Mutations in a nanobody designed against a Streptomyces XRE-family regulator

The target was a Streptomyces transcriptional regulator with an XRE-family helix-turn-helix domain.

Target sequence: MKMRAARRTARLTQQQLADRIECEVKSISRWENGYRAPDLNDLIRIADALGVPLADLVRDPAAGAGDPPAAGR

Starting nanobody, numbered sequentially like the target: QVQLQESGGGLVQAGSSLRLACAATGSDVLPPYMGWYRQAPGKQRGMVAIINVFGSTNYADSVKGRFTISRDNAKNTVYLQMNSLKPEDTATYYCHAQDNLYRRGELVKYDYWGQGTQVTVSS

Modelled complex:
Amino acid sequence: MKMRAARRTARLTQQQLADRIECEVKSISRWENGYRAPDLNDLIRIADALGVPLADLVRDPAAGAGDPPAAGR
Amino acid sequence: QVQLQESGGGLVQAGSSLRLACAATGSDVLPPYMGWYRQAPGKQRGMVAIINVFGSTNYADSVKGRFTISRDNAKNTVYLQMNSLKPEDTATYYCHAQDNLYRRGELVKYDYWGQGTQVTVSS
Repeated sequence: MKMRAARRTARLTQQQLADRIECEVKSISRWENGYRAPDLNDLIRIADALGVPLADLVRDPAAGAGDPPAAGR
Repeated sequence: QVQLQESGGGLVQAGSSLRLACAATGSDVLPPYMGWYRQAPGKQRGMVAIINVFGSTNYADSVKGRFTISRDNAKNTVYLQMNSLKPEDTATYYCHAQDNLYRRGELVKYDYWGQGTQVTVSS
């Protein structure tokens, strides 16, 4: 759900995102529609390709501003 | 294949303001990170400000409170509003974009640079 909004903001089609993270476009569709959850490695690749902190993909964005992209928990 | 075109540089007196613009062309996709770097003679190129497509920003300490980066995703253009300019801000300012993608299972980062625009602040 949050992933679709981030992808659309970056102006990527599902196919373009799939190409950039080397996955099948069906995986993007299933993740965005809620049929399947991405695993941690998938989320990392998505975050890298979209240029967002991983936390912003998995949580509400209330506190994510200013954190370095490499910061984990 | 992103191409970056800077504008807005010039010679100004200390205390003045300037607004730099950088338009990105050659791709329909927005680069995840865009920003401004600067290099004064005899110094290394350093980060000034970065912004992602979602509006999150990061600034060098030396410019916090004086400079504001903003991004117009519809025009694929990034701006640097520079207020309260000091002679120490004199430098060539470069627009930068970073694009990230996976190739053969590895993250590859592509960096794109503009030609630079001169900002000179006189006392």

All structures and binding effects described here, however plausible, were computed rather than measured.

The first variant carried T57M+R103V, with the starting nanobody as the reference. Thr57 in CDR2 had no stable target contact, and Arg103 in CDR3 only grazed target Glu22. The variant was predicted to engage the target less strongly than the reference did. It could not be placed reliably on the target, and the sparse original contacts did not explain the loss.

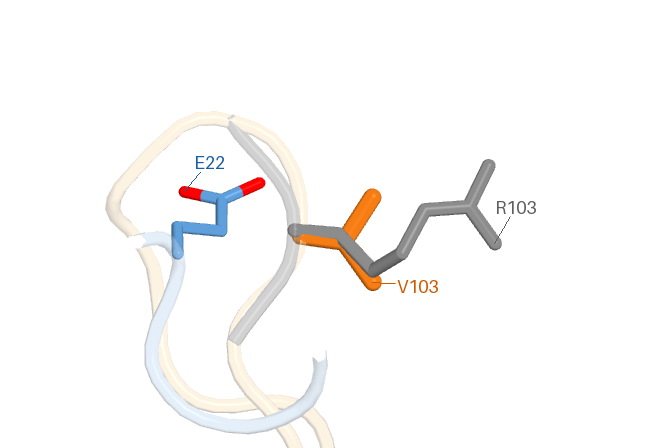
R103V near target Glu22, with the old side chain in gray, the new one in orange and target residues in blue. These views use one predicted model apiece and draw its polar contacts as dashes; only those that persist from model to model count as bonds in the text.

Y33T+N100T altered CDR1 and CDR3. Tyr33 had lain against target Gly51 and Pro69 and hydrogen-bonded to the Gly51 backbone, while Asn100 bonded to the backbone of target Asp48 and, through its own backbone, to target Arg20. Modelled binding was tighter, and this variant became the reference. Thr100 kept those bonds, Thr33 only brushed Gly51, and binder Phe54 gained packing against target Asp56. The tyrosine contacts were apparently dispensable, and smaller side chains may have let the loops settle better, although neither mutation was tested alone.

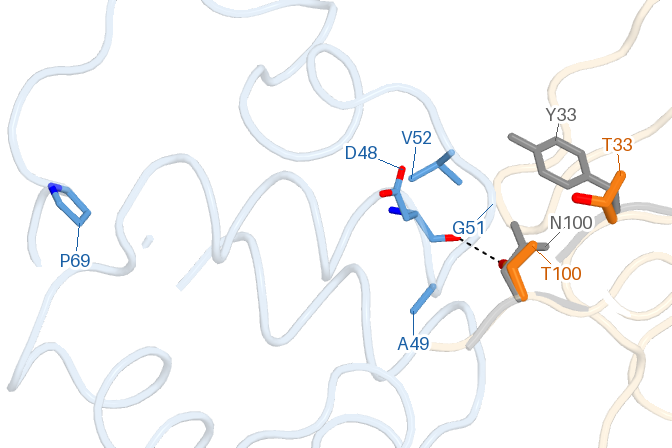
Y33T+N100T with target Asp48, Ala49, Gly51, Val52 and Pro69.

T100S+L101V shortened adjacent CDR3 residues: Thr100, which bonded to target Arg20 and Asp48, and Leu101, which rested on Arg20. The prediction was essentially no effect on binding, and the reference was kept. Ser100 and Val101 reproduced the earlier contacts, suggesting that the removed bulk had contributed little.

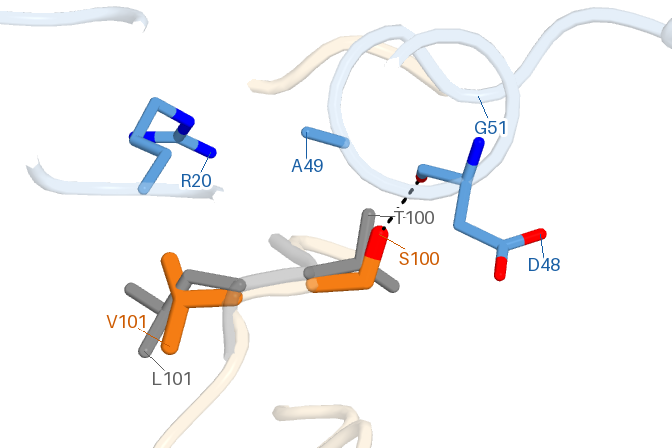
T100S+L101V with target Arg20, Asp48, Ala49 and Gly51.

P32E+N52T+R103T involved every CDR. Pro32 had packed against target Leu50, Asn52 had skimmed the target loop from Gly51 to Pro53, and Arg103 had grazed target Glu22. The variant was predicted to engage the target far less strongly than the reference did. No dependable pose emerged. Placing a charge beside hydrophobic Leu50 while giving up proline's rigidity was one plausible cause, but the other mutations could have contributed.

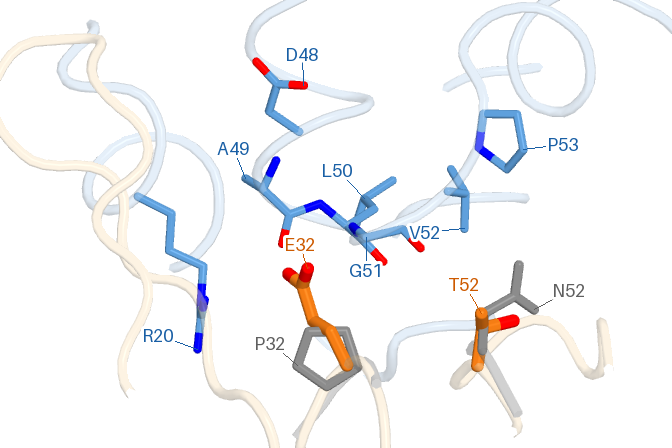
P32E and N52T laid onto the reference pose, near target Leu50, Gly51, Val52 and Pro53.

L101M alone replaced the CDR3 leucine that rested on target Arg20. Computed binding was tighter, and the mutation was carried forward. Met101 packed against the same residue, so no new partner explained the gain. Its flexible, unbranched side chain may have fitted the aliphatic stem of the arginine more closely.

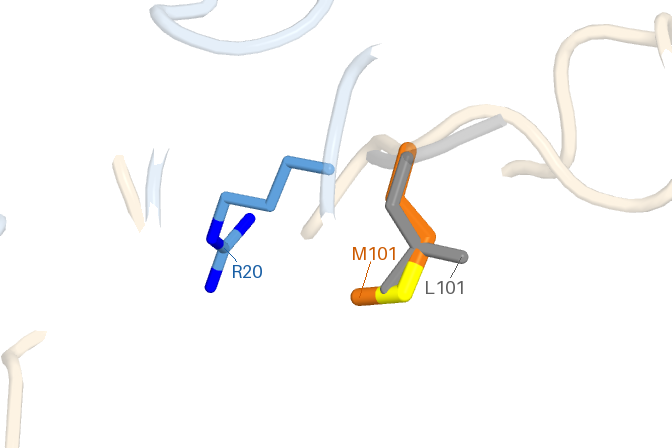
L101M beside target Arg20.

T100I+R103S+L107K lay wholly in CDR3. Thr100 had bonded to target Arg20 and Asp48, Arg103 had lightly touched target Asp19 and Glu22, and Leu107 had packed against Asp48. The combination was predicted to reduce binding. Lys107 formed a salt bridge with Asp48 and binder Phe54 reached target Lys2, but Ile100 merely leaned on Asp48, without the earlier hydrogen bonds. The new ion pair may not have made up for a bulkier residue at position 100 or for the lost leucine packing.

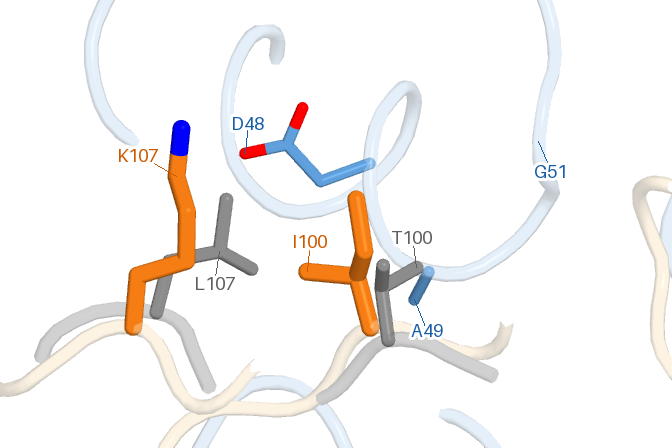
T100I and L107K with target Asp48, Ala49 and Gly51.

V29T+L30F+T100A combined CDR1 mutations with another at position 100. Val29 had contacted target Arg11 and Leu12, Leu30 had no persistent contact in this reference, and Thr100 had bonded to target Arg20 and Asp48. The variant was predicted to engage the target more strongly and became the reference. Phe30 packed against target Ala10 and Arg11 and made a main-chain hydrogen bond with Ala10, while Thr29 retained Leu12 and Ala100 made only glancing contacts. Elsewhere in the binder, the backbone of framework Asn73 bonded to Arg11, Asn73 lost its bond to target Thr9, Val53 left target Ala10 and Leu50 for Ala6, and Phe54 reached target Lys2. Anchoring CDR1 with an aromatic ring may have outweighed the bonds lost at position 100, although the mutations were not separated.

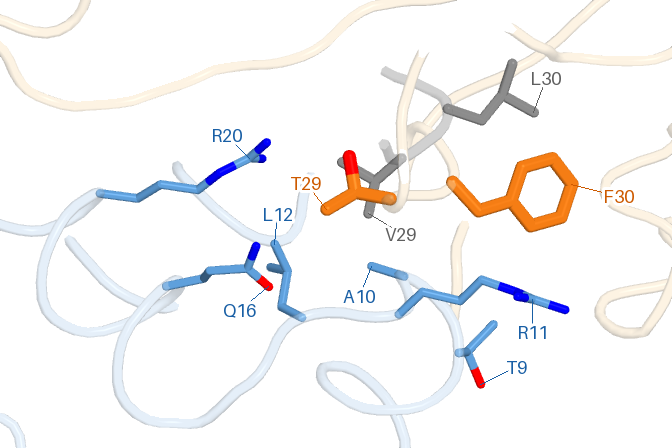
V29T and L30F near target Thr9, Ala10, Arg11 and Leu12.

S56D+D99E+G105S altered CDR2 and CDR3. Binder Ser56 had just reached target Asp56, Asp99 had formed a salt bridge with target Arg20, and the Gly105 backbone had bonded to target Glu22. Modelled binding was about the same, and the reference stood. Glu99 and Ser105 preserved their predecessors' interactions, which probably explained the tolerance. The new binder Asp56 sat near the like-charged target Asp56, but any repulsion appeared small or offset.

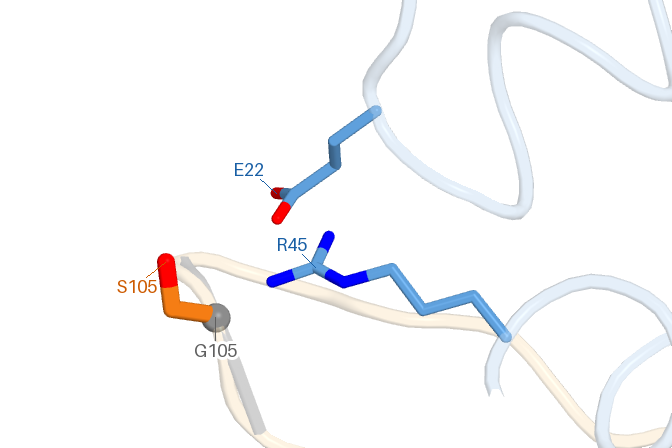
G105S with target Glu22 and Arg45.

T33I replaced the CDR1 threonine that brushed target Gly51. It was predicted to do little to binding and was not adopted. Ile33 packed more fully against Gly51, suggesting that extra contact at this spot was worth little.

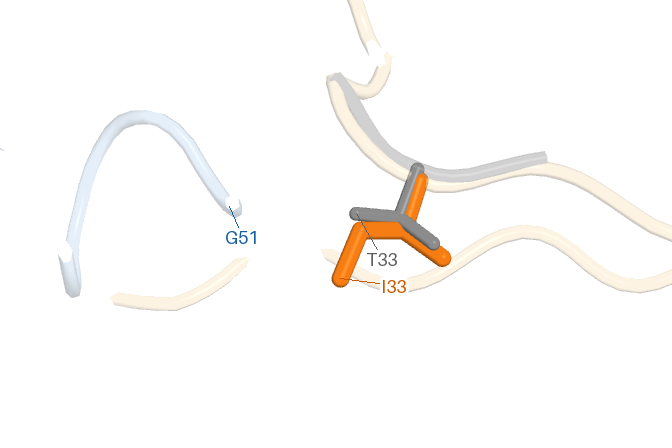
T33I beside target Gly51.

In S56D+M101A+Y102V, Ser56 had been marginally in contact with target Asp56, and Met101 had rested on target Arg20. Tyr102 in CDR3 had packed among target Ile21, Glu22, Arg45 and Asp48, hydrogen-bonding to Asp48 and, backbone to backbone, to Arg20. The variant was predicted to engage the target far less strongly than the reference did, and no reliable complex was obtained. Because S56D had been tolerated in another combination, the CDR3 truncations were the likelier cause, particularly removal of the ring that bridged two target helices.

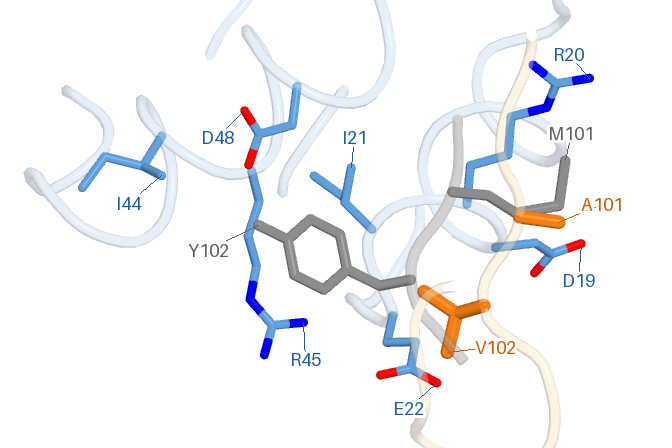
M101A and Y102V laid onto the reference pose, near target Arg20, Ile21, Glu22, Arg45 and Asp48.

D99F exchanged the CDR3 aspartate that paired with target Arg20. Computed binding was looser. Phe99 packed against the arginine but could not form a salt bridge. Together with the tolerance of glutamate, this implied that negative charge mattered more here than contact area.

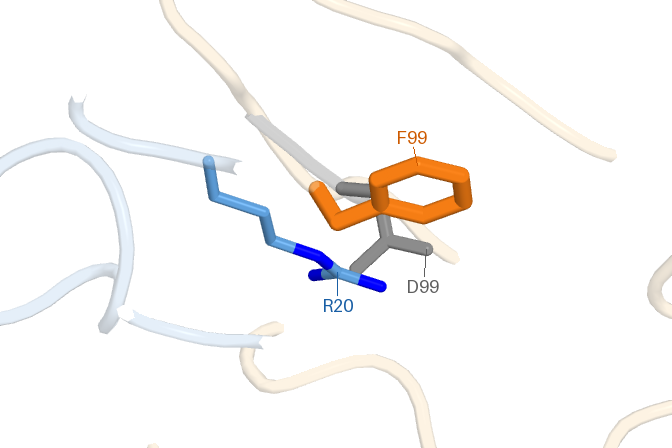
D99F beside target Arg20.

P32N replaced the CDR1 proline lying against target Leu50. The mutation was predicted to reduce binding. Asn32 still contacted Leu50 and added a hydrogen bond to the backbone of target Ala49, so the contacts did not account for the result. Proline may have held the loop in shape or better suited this nonpolar patch.

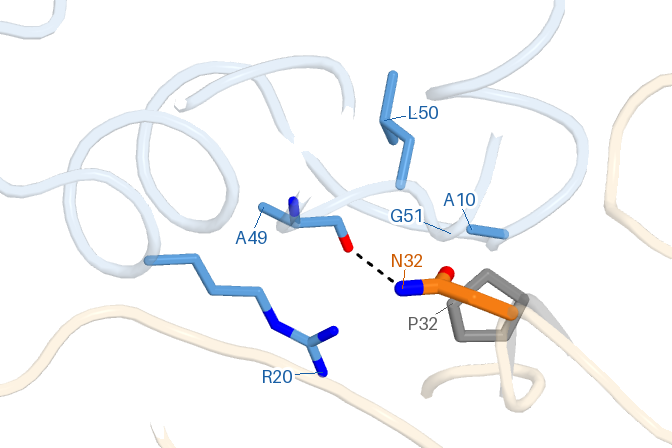
P32N near target Ala49, Leu50 and Gly51.

D28Y+F54M+A100R spanned all the CDRs. Asp28 had grazed target Arg11, and Ala100 had skimmed target Arg20, Asp48 and Ala49. Phe54 had nestled among target Lys2, Ala6, Val52, Asp56 and Leu57. The variant was predicted to engage the target less strongly than the reference did. Met54 retained only Ala6 and Val52, Tyr28 found no steady partner, and binder Phe30 lost its bond to target Ala10 and its packing on Arg11. Arg100 restored hydrogen bonds to Arg20 and Asp48, but these apparently did not compensate for the poorer fit of CDR1 and CDR2.

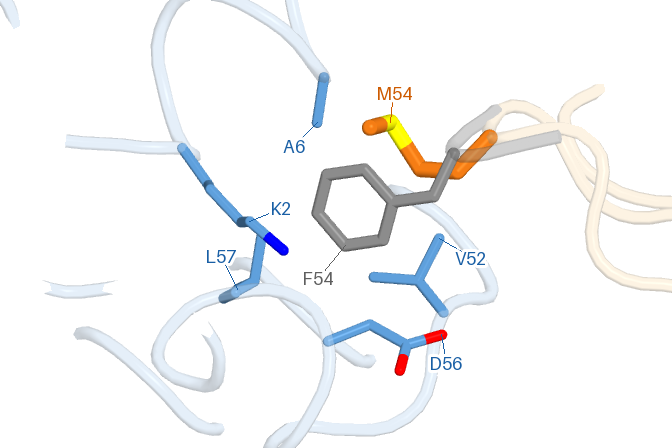
F54M among target Lys2, Ala6, Val52, Asp56 and Leu57.

T29N+F30L+F54L replaced Thr29, which lay on target Leu12, Phe30, which engaged target Ala10 and Arg11, and Phe54 in the site just described. Modelled binding was looser. Leu54, like methionine, reached only target Ala6 and Val52, and Leu30 scarcely met Ala10. Asn29 bonded to the Arg11 backbone, but binder framework residues Asn73, Ala74 and Asn76 lost interactions with that arginine. Leucine thus seemed an inadequate substitute for a flat ring at one or both sites.

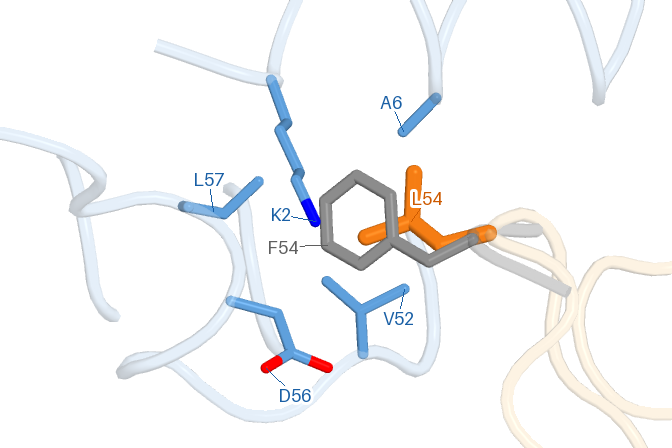
F54L among target Lys2, Ala6, Val52, Asp56 and Leu57.

In T33S+R104K+L107E, Thr33 had brushed target Gly51, the Arg104 backbone had bonded to target Glu22, and Leu107 had packed against target Asp48. The combination was predicted to reduce binding greatly. Ser33 made no stable contact and Lys104 kept the backbone bond, while Glu107 brought its negative charge next to Asp48. That repulsion was the likeliest cause, though it was not isolated.

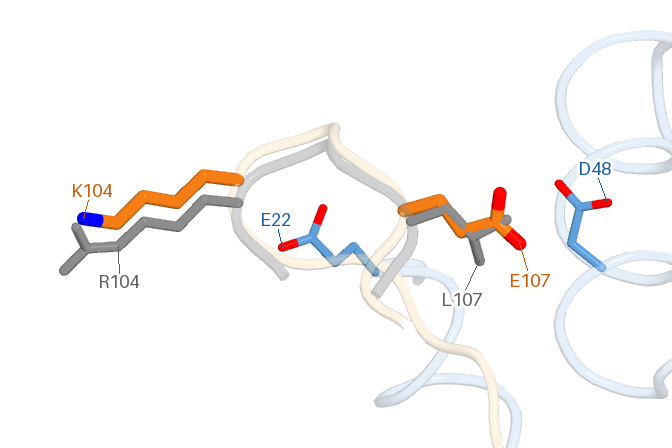
R104K and L107E with target Glu22 and Asp48.

D28Y+T29E+F30Y altered the CDR1 stretch in which Asp28 grazed target Arg11, Thr29 touched target Leu12, and Phe30 held target Ala10 and Arg11. The variant was predicted to engage the target less strongly than the reference did. Glu29 contacted target Gln16 and formed a salt bridge with target Arg20, but both tyrosines made only faint contacts, and binder Ala74 lost its bond to Arg11. The new charge or the added hydroxyl at position 30 may have drawn CDR1 out of its seat.

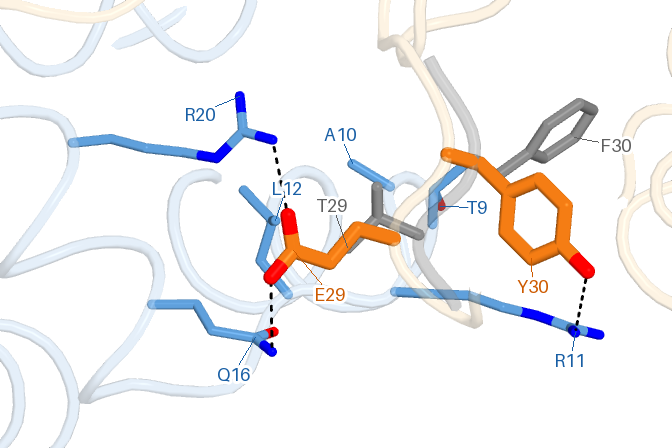
T29E and F30Y near target Ala10, Arg11, Leu12, Gln16 and Arg20.

Y102W enlarged the CDR3 ring that sat among target Ile21, Glu22, Arg45 and Asp48. Computed binding was looser. Trp102 kept this packing and the main-chain bond with target Arg20, but hydrogen-bonded to the Arg45 backbone instead of to Asp48. The site therefore appeared to prefer tyrosine's size and its hydroxyl, a good partner for a carboxylate.

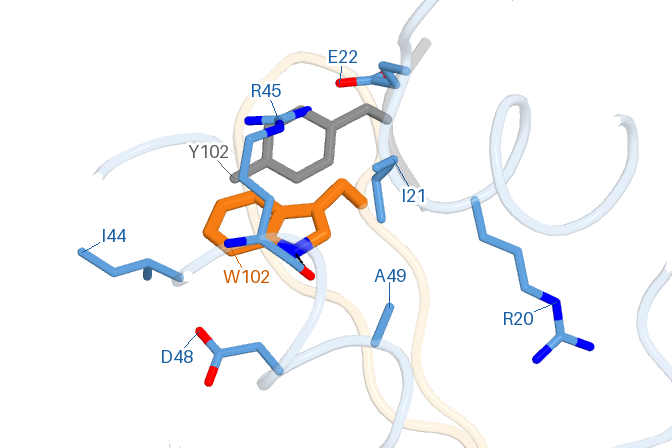
Y102W near target Arg20, Ile21, Glu22, Arg45 and Asp48.

F30Y+Y102S+G105R changed Phe30 on target Ala10 and Arg11, Tyr102 between the target helices, and Gly105, whose backbone bonded to target Glu22. The prediction was a large reduction in binding. The variant had no trustworthy pose from which to read contacts. Loss of the Tyr102 ring was a probable contributor, as in the valine variant, although either accompanying mutation could have added to it.

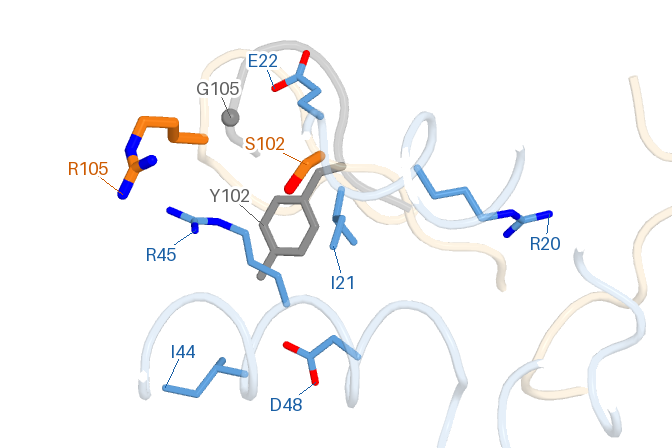
Y102S and G105R near target Arg20, Ile21, Glu22, Arg45 and Asp48.

G105T added a side chain to the CDR3 glycine that bonded to target Glu22. The variant was predicted to engage the target less strongly than the reference did. The backbone bond persisted, leaving the loss unexplained by contacts. Since serine had been tolerated, threonine's branched side chain may have strained the loop.

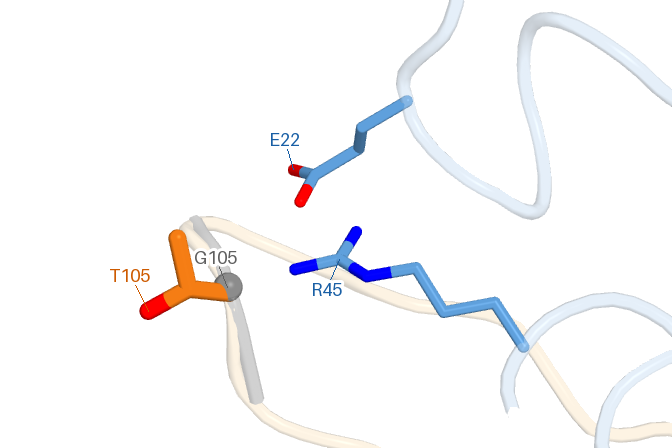
G105T with target Glu22 and Arg45.

The best design overall carried V29T+L30F+Y33T+T100A+L101M as successively adopted, with Ala100 standing in place of the original asparagine. Its interface was modelled with confidence, and it was predicted to bind far better than the starting nanobody.

Final sequence: QVQLQESGGGLVQAGSSLRLACAATGSDTFPPTMGWYRQAPGKQRGMVAIINVFGSTNYADSVKGRFTISRDNAKNTVYLQMNSLKPEDTATYYCHAQDAMYRRGELVKYDYWGQGTQVTVSS

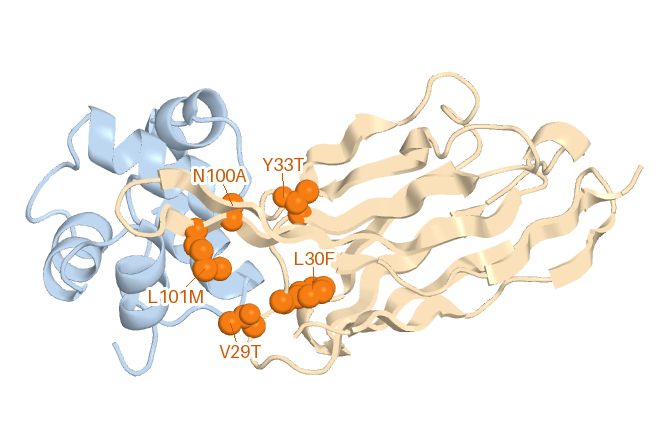
The final complex, with the target in pale blue, the binder in pale orange and side chains that differ from the start as orange spheres.

The predictions favored a binder with an aromatic anchor in each CDR: Phe30 on target Ala10 and Arg11, Phe54 in the largely nonpolar site around target Ala6, Val52 and Leu57, and Tyr102 between the helices, bonded to target Asp48. Of these, only Tyr102 was tested by a single mutation. Around them, the predictions favored an acidic residue at binder position 99 and methionine at 101 against target Arg20, proline at 32 against target Leu50, and probably leucine at 107 against Asp48. Small residues suited binder positions 100 and 105, and either threonine or isoleucine served at 33. They disfavored shrinking or altering the aromatic anchors, removing the charge at 99, branching at 105 and, most likely, placing an acid at 107. An added hydrogen bond or salt bridge did not improve predicted binding when established packing was lost alongside it.